Researcher: The target is a cysteine-rich secretory family protein from Anseongella ginsenosidimutans: MEQQVVQLVNKYRRSKGLSPLRTDPAMQQEAERHSLNMARGRIPLSHNGFEGRIRNVREKTGVKGRSGENVAEGYKTAREVVDAWIRSPGHRKHMLGAFDLTGVGIVRSRNGNLYFTQLFIAVKYNSK

The starting nanobody, numbered sequentially along its chain, is: EVQLVESGGGLVQAGGSLRLSCVASGITSLSPRMAWYRQPPGNERDWVATILGERTGYADSVKGRFTVSRDNAKNTLYLQMNSLEPEDTATYYCWDQEYQIWGQGTLVTVSS

Predicted complex (target, then binder):
């Protein structure tokens, strides 16, 4: 399902003339950890801890560009969550952002509810 | 076809050293960003080290003991592992960000 989300996001980006996002294992692990925390009820559906997640991503990937995050809960398929993000201007902004790398984490709660996190980062080596 | 092949794993006593190699084939030069990950038995794959051009980064658990380097003439990424500890026991994988591929892994077992 995580790969399907990336594929659908990249299909949408291609339809807008944008380059595809490439997955990164460190970003996937950070996204999965956030989805796990929400699924376990440790935090609400939110961006809480985003700065820490991005700091970890930057350390592990070596890139320092702009970042973004989309979250969701309660969708049953990759198509449903991606369609919902497309309809939301704030989430759509990240999907069409000037990013290069991504990672998706999807975790099921005990009630069977899915939690989704997608991280985005731009590759920028000579940061300012 | 681009492939990564790790080697250099084996059984070593605690305090010992190993050097892992990751040979890239099907390319003319190594990608600027490559990384080492490891998967301890029964656990998730964990980040170990990244090389980006000449810059390097390390997980806190290996900092000062492990060194990542490359030989572009041989299309080879290295991981020098010193002062090995039993918790370093894992299958070690190299990752190429440009081609988004993993190697097959090489097993490192550190005995006490």

Modeller: Every structure and binding outcome here is computed, and none is measured.

Researcher: The first step is R33Y in the binder's CDR1, where arginine rests against target T61. How does it affect the thermodynamic favourability of binding?

Modeller: Predicted favourability goes down, so the starting design remains the current lead. The variant has no reliable placement, leaving no contacts to explain why.

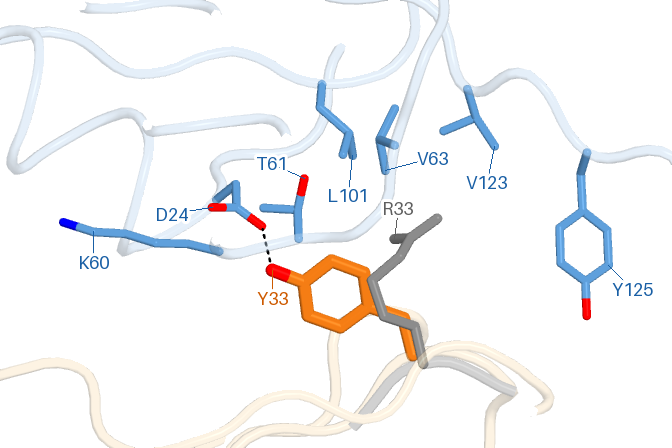
R33Y near target D24, T61 and Y125, with the old side chain gray, the new one orange and target residues blue. Throughout, dashed lines are the polar contacts of just the one model drawn; a bond that most other predictions lack is treated as absent in the text.

Researcher: Next, R33Y comes with L52T in CDR2 and Y99H in CDR3. L52 touches target G62 and Y125, while Y99 has no stable contact. Is this affinity-enhancing or affinity-reducing?

Modeller: It is expected to be enhancing, and becomes the current lead. Y33 hydrogen-bonds to target D24 and lies against T61 and Y125. T52 keeps leucine's contacts and adds a hydrogen bond to the target's T61 backbone, while H99 finds no partner. Since R33Y alone loses ground, tyrosine may need the smaller, polar neighbour at 52.

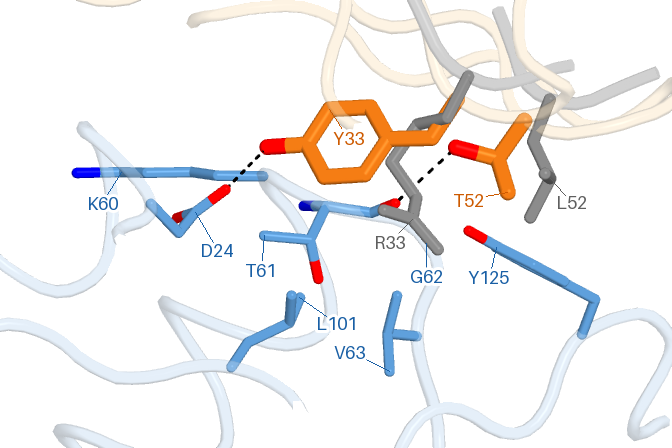
R33Y and L52T beside target D24, T61, G62 and Y125.

Researcher: Does Y33F, which removes the hydroxyl from the residue bonded to target D24, strengthen the binder's hold?

Modeller: No, predicted binding gets weaker. Phenylalanine touches target V123 and Y125 but loses D24 and T61. The hydroxyl probably anchors the ring against the aspartate.

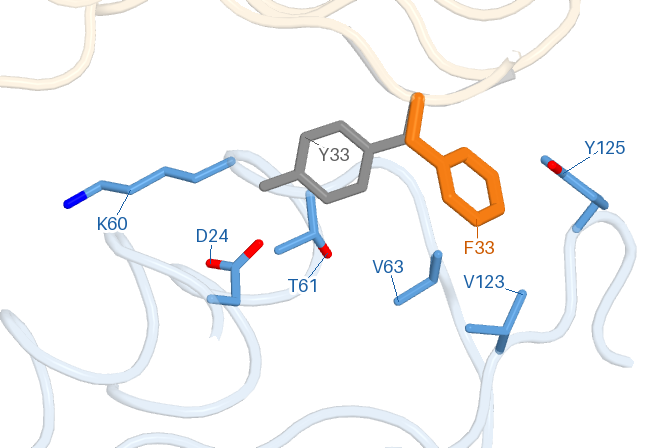
Y33F among target D24, T61, V123 and Y125.

Researcher: Y33L replaces that same tyrosine, and R55G removes a CDR2 side chain with no lasting contact. What happens to favourability?

Modeller: It drops sharply in the prediction, with no trustworthy pose. Leucine cannot supply the bond to target D24, though glycine could also loosen CDR2.

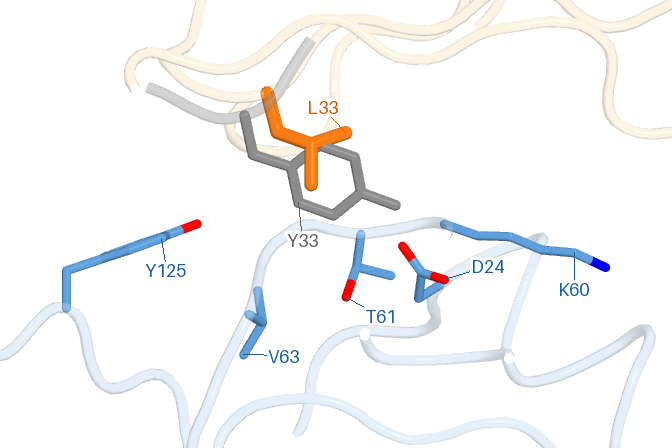
Y33L near target D24, T61 and Y125.

Researcher: Now Y33R is paired with W95E in CDR3, where tryptophan lies against target P25. Enhancing or reducing?

Modeller: Strongly reducing is the expectation, and the binder's position becomes uncertain. Glutamate would put a negative charge near target D24 and remove a ring from the proline, but either substitution could be responsible.

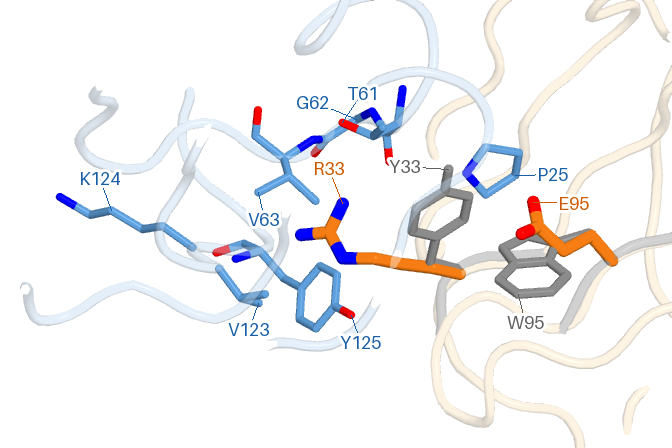
Y33R and W95E, overlaid on the earlier pose, near target P25, T61 and Y125.

Researcher: Take P32Y with T50I. In CDR1, P32 touches target Y125. In CDR2, T50 sits against target K60 and T61 and hydrogen-bonds to the K60 backbone. Is the hold stronger?

Modeller: No, modelled binding is much weaker, without a dependable pose. Isoleucine lacks threonine's hydroxyl, and losing proline may reshape CDR1. This step cannot separate those effects.

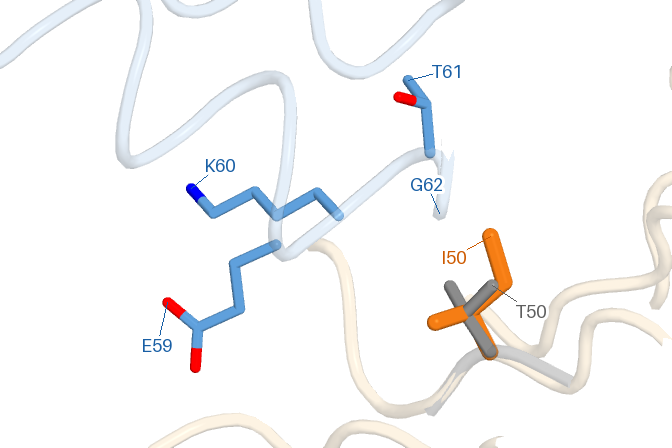
T50I beside target E59, K60 and T61.

Researcher: R55K and G57S alter two CDR2 residues that lack stable target contacts. How does favourability respond?

Modeller: It is predicted to go up, and this becomes the current lead. S57 touches target E59 and hydrogen-bonds to its backbone, while binder Q100 gains a bond to target T23. K55 sits near the like-charged target K64, so serine seems the likelier contributor, although neither substitution appears alone.

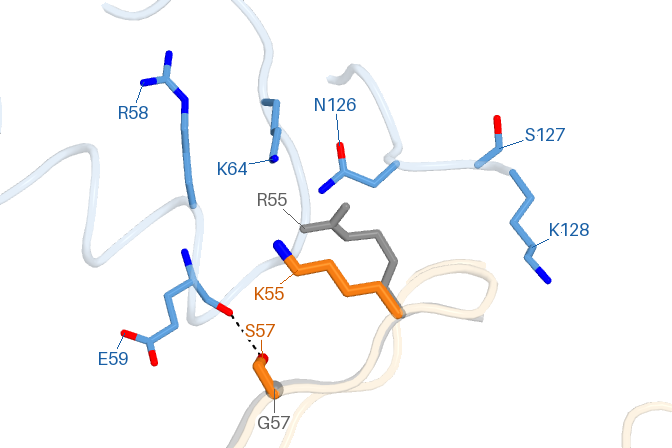
R55K and G57S near target R58, E59 and K64.

Researcher: Is T52N enhancing or reducing? Threonine there bonds to the target's T61 backbone and touches G62 and Y125.

Modeller: It is expected to be neither, so the current lead keeps T52. Asparagine preserves the backbone bond but gives up the other two contacts, suggesting that the bond matters more than the packing.

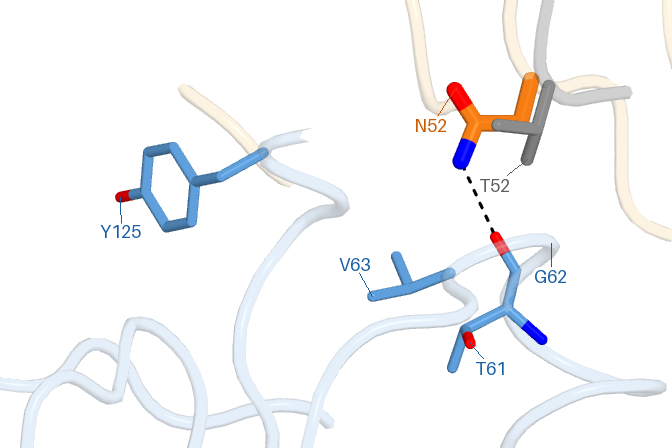
T52N beside target T61, G62 and Y125.

Researcher: Does W95M, replacing the ring against target P25, strengthen the hold?

Modeller: No, predicted binding weakens greatly, and no convincing pose emerges. Methionine is also hydrophobic, so what counts is probably tryptophan's broad, flat face, which suits a proline ring.

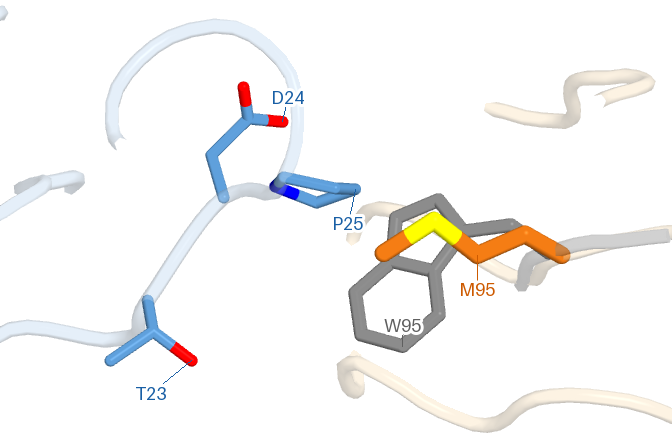
W95M, overlaid on the earlier pose, near target T23, D24 and P25.

Researcher: Y33R, T52L and S57G restore three starting residues, replacing ones that hydrogen-bond to target D24, T61 and E59 respectively. What about favourability?

Modeller: Computed favourability goes down. R33 forms a salt bridge with target D24, but L52 only touches G62, and G57 loses E59. The new charge pair apparently cannot make up for the tyrosine and two backbone bonds together.

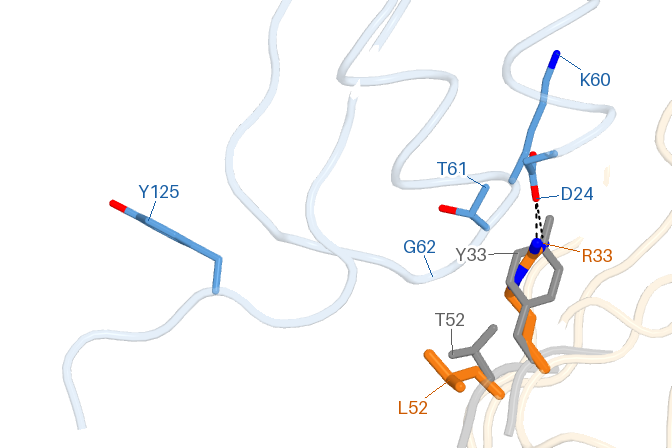
Y33R and T52L near target D24, T61 and G62.

Researcher: T50V swaps a hydroxyl for a methyl in the residue bonded to the target's K60 backbone. Enhancing or reducing?

Modeller: It is expected to be strongly reducing. Valine still fits against target K60 and T61, but its hydrogen bond is gone, and one gained by binder W47 to that backbone does not compensate. With shape nearly unchanged, this points to the hydroxyl.

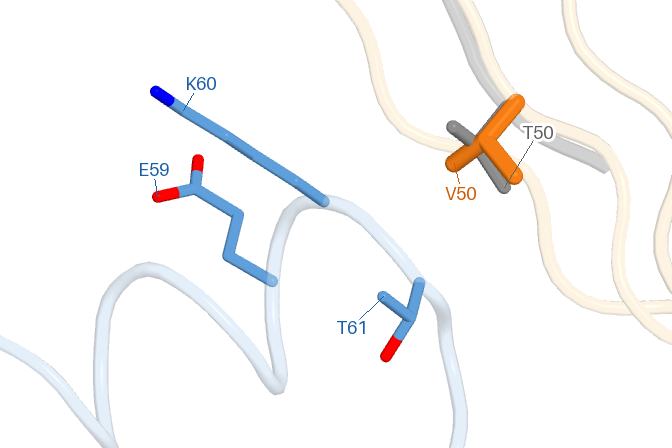
T50V beside target E59, K60 and T61.

Researcher: Consider Y33K, E54L and Q100H. Y33 engages target D24 and T61, E54 in CDR2 touches target K128, and Q100 in CDR3 touches target R22 and bonds to T23. Does the hold tighten?

Modeller: No, it is predicted to be far weaker, with no credible placement. Several polar partners change together, so no single substitution can be blamed.

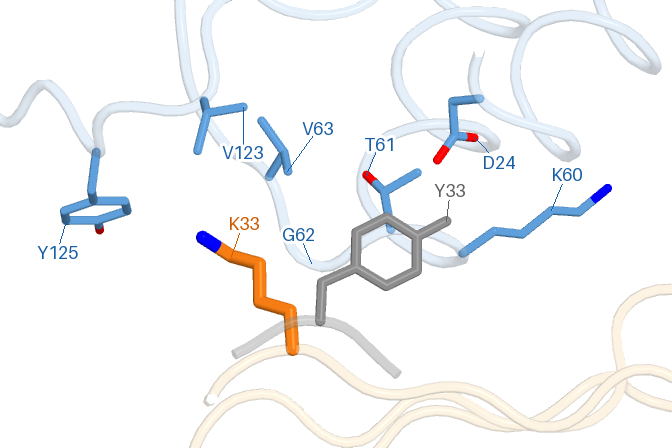
Y33K near target D24, T61 and Y125.

Researcher: How does T50Y, at the threonine bonded to target K60, affect favourability?

Modeller: Predicted favourability falls steeply, and the pose is unresolved. Tyrosine has a hydroxyl, but probably holds it too far out on too bulky a ring. This site seems to need both small size and hydrogen bonding.

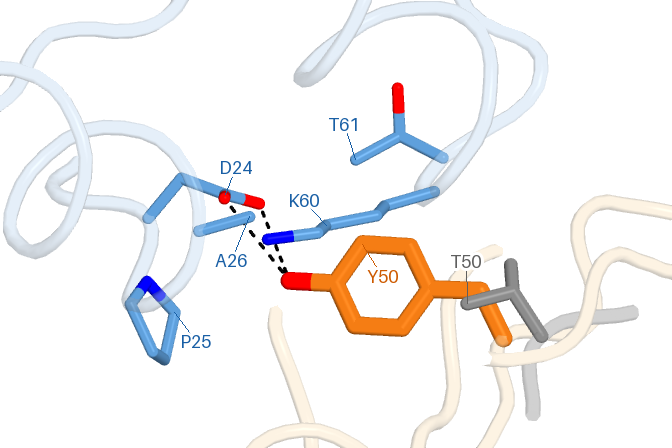
T50Y near target P25, K60 and T61.

Researcher: Y33W and T52A replace the residues bonded to target D24 and T61, while Y58F alters a CDR2 residue that only grazes target E59. Enhancing or reducing?

Modeller: The expectation is strongly reducing. W33 reaches target V63, L101 and V123 and bonds to the T61 backbone, but loses D24. A52 merely brushes T61, and F58 still grazes E59. Extra hydrophobic contact seems a poor exchange for the lost polar anchors, though the substitutions are not separated.

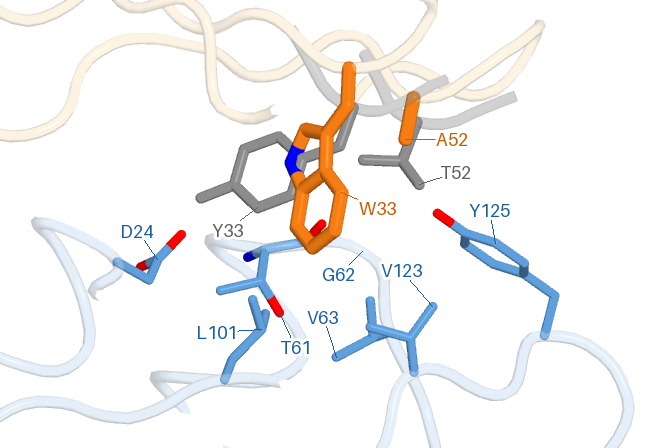
Y33W and T52A among target D24, T61, V63, L101 and V123.

Researcher: Do P32Y, Y33F and W95L strengthen the hold? The old residues meet target Y125, D24 with T61, and P25 respectively.

Modeller: No, modelled binding gets much weaker, and the binder has no settled position. That fits the earlier losses on removing the Y33 hydroxyl or the W95 ring, while the share of P32Y remains unknown.

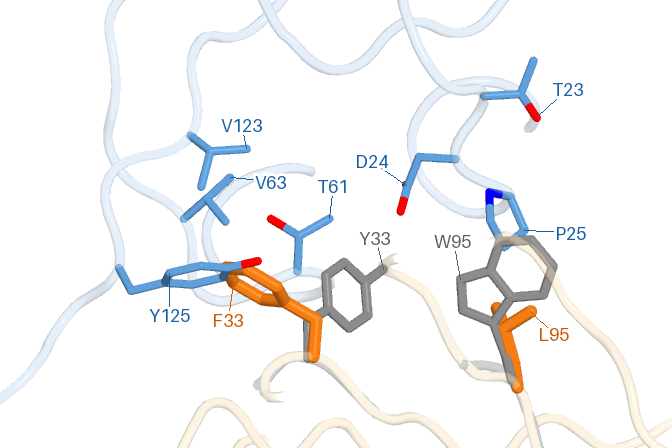
Y33F and W95L, overlaid on the earlier pose, near target D24, P25 and Y125.

Researcher: Q97F changes a CDR3 glutamine that bonds to the target's T23 backbone and touches L101. How is favourability affected?

Modeller: It is predicted to go up, making this the current lead. F97 gives up that bond but nestles against target R22, D24, L101 and V123. Binder W95 gains a hydrogen bond to target D24, and binder E98 gains a salt bridge with target R22 and a hydrogen bond to Y125. The ring likely covers the hydrophobic patch better and positions its neighbours.

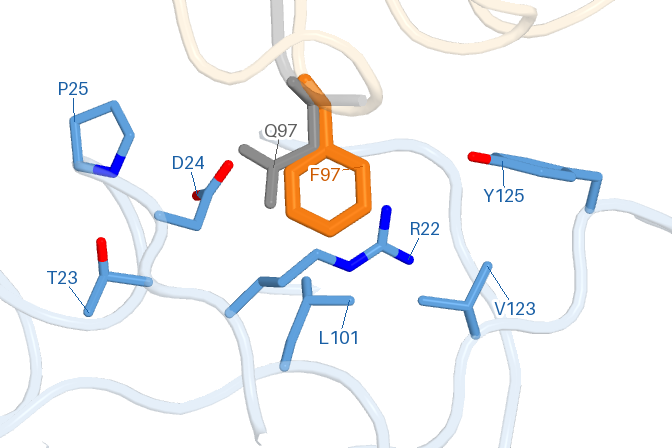
Q97F among target R22, D24, L101 and V123.

Researcher: Which design comes out best overall?

Modeller: The one carrying R33Y, L52T, R55K, G57S, Q97F and Y99H, with a confidently modelled interface and far better predicted binding than the start: EVQLVESGGGLVQAGGSLRLSCVASGITSLSPYMAWYRQPPGNERDWVATITGEKTSYADSVKGRFTVSRDNAKNTLYLQMNSLEPEDTATYYCWDFEHQIWGQGTLVTVSS

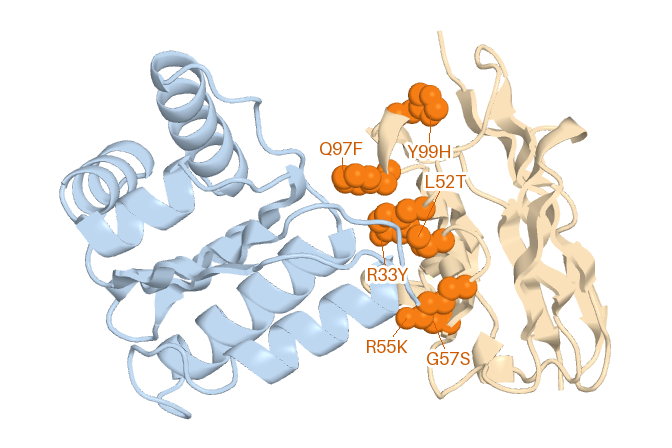
The whole final complex, target pale blue and binder pale orange, with side chains that differ from the start as orange spheres.

Researcher: What does this target want from a binder?

Modeller: The predictions favour small hydrogen-bonding side chains along the target's backbone from E59 to T61: threonine at binder position 50, threonine or asparagine at 52, and probably serine at 57. They also favour three aromatic residues: Y33, in this improved setting, for its bond to target D24, W95 against target P25, and F97 over target L101 and V123. Binder E98 and Q100 add polar contacts around target R22 and T23. Framework residues Y37, R45, W47 and W102 also contact the target, but no step varies them.

The predictions argue against removing the hydroxyl at binder position 33 or 50, putting a bulky residue at 50, or replacing W95 with a flexible hydrophobic chain. Added hydrophobic surface looks useful at 97, but not at the expense of the polar anchors at 33, 50 and 52.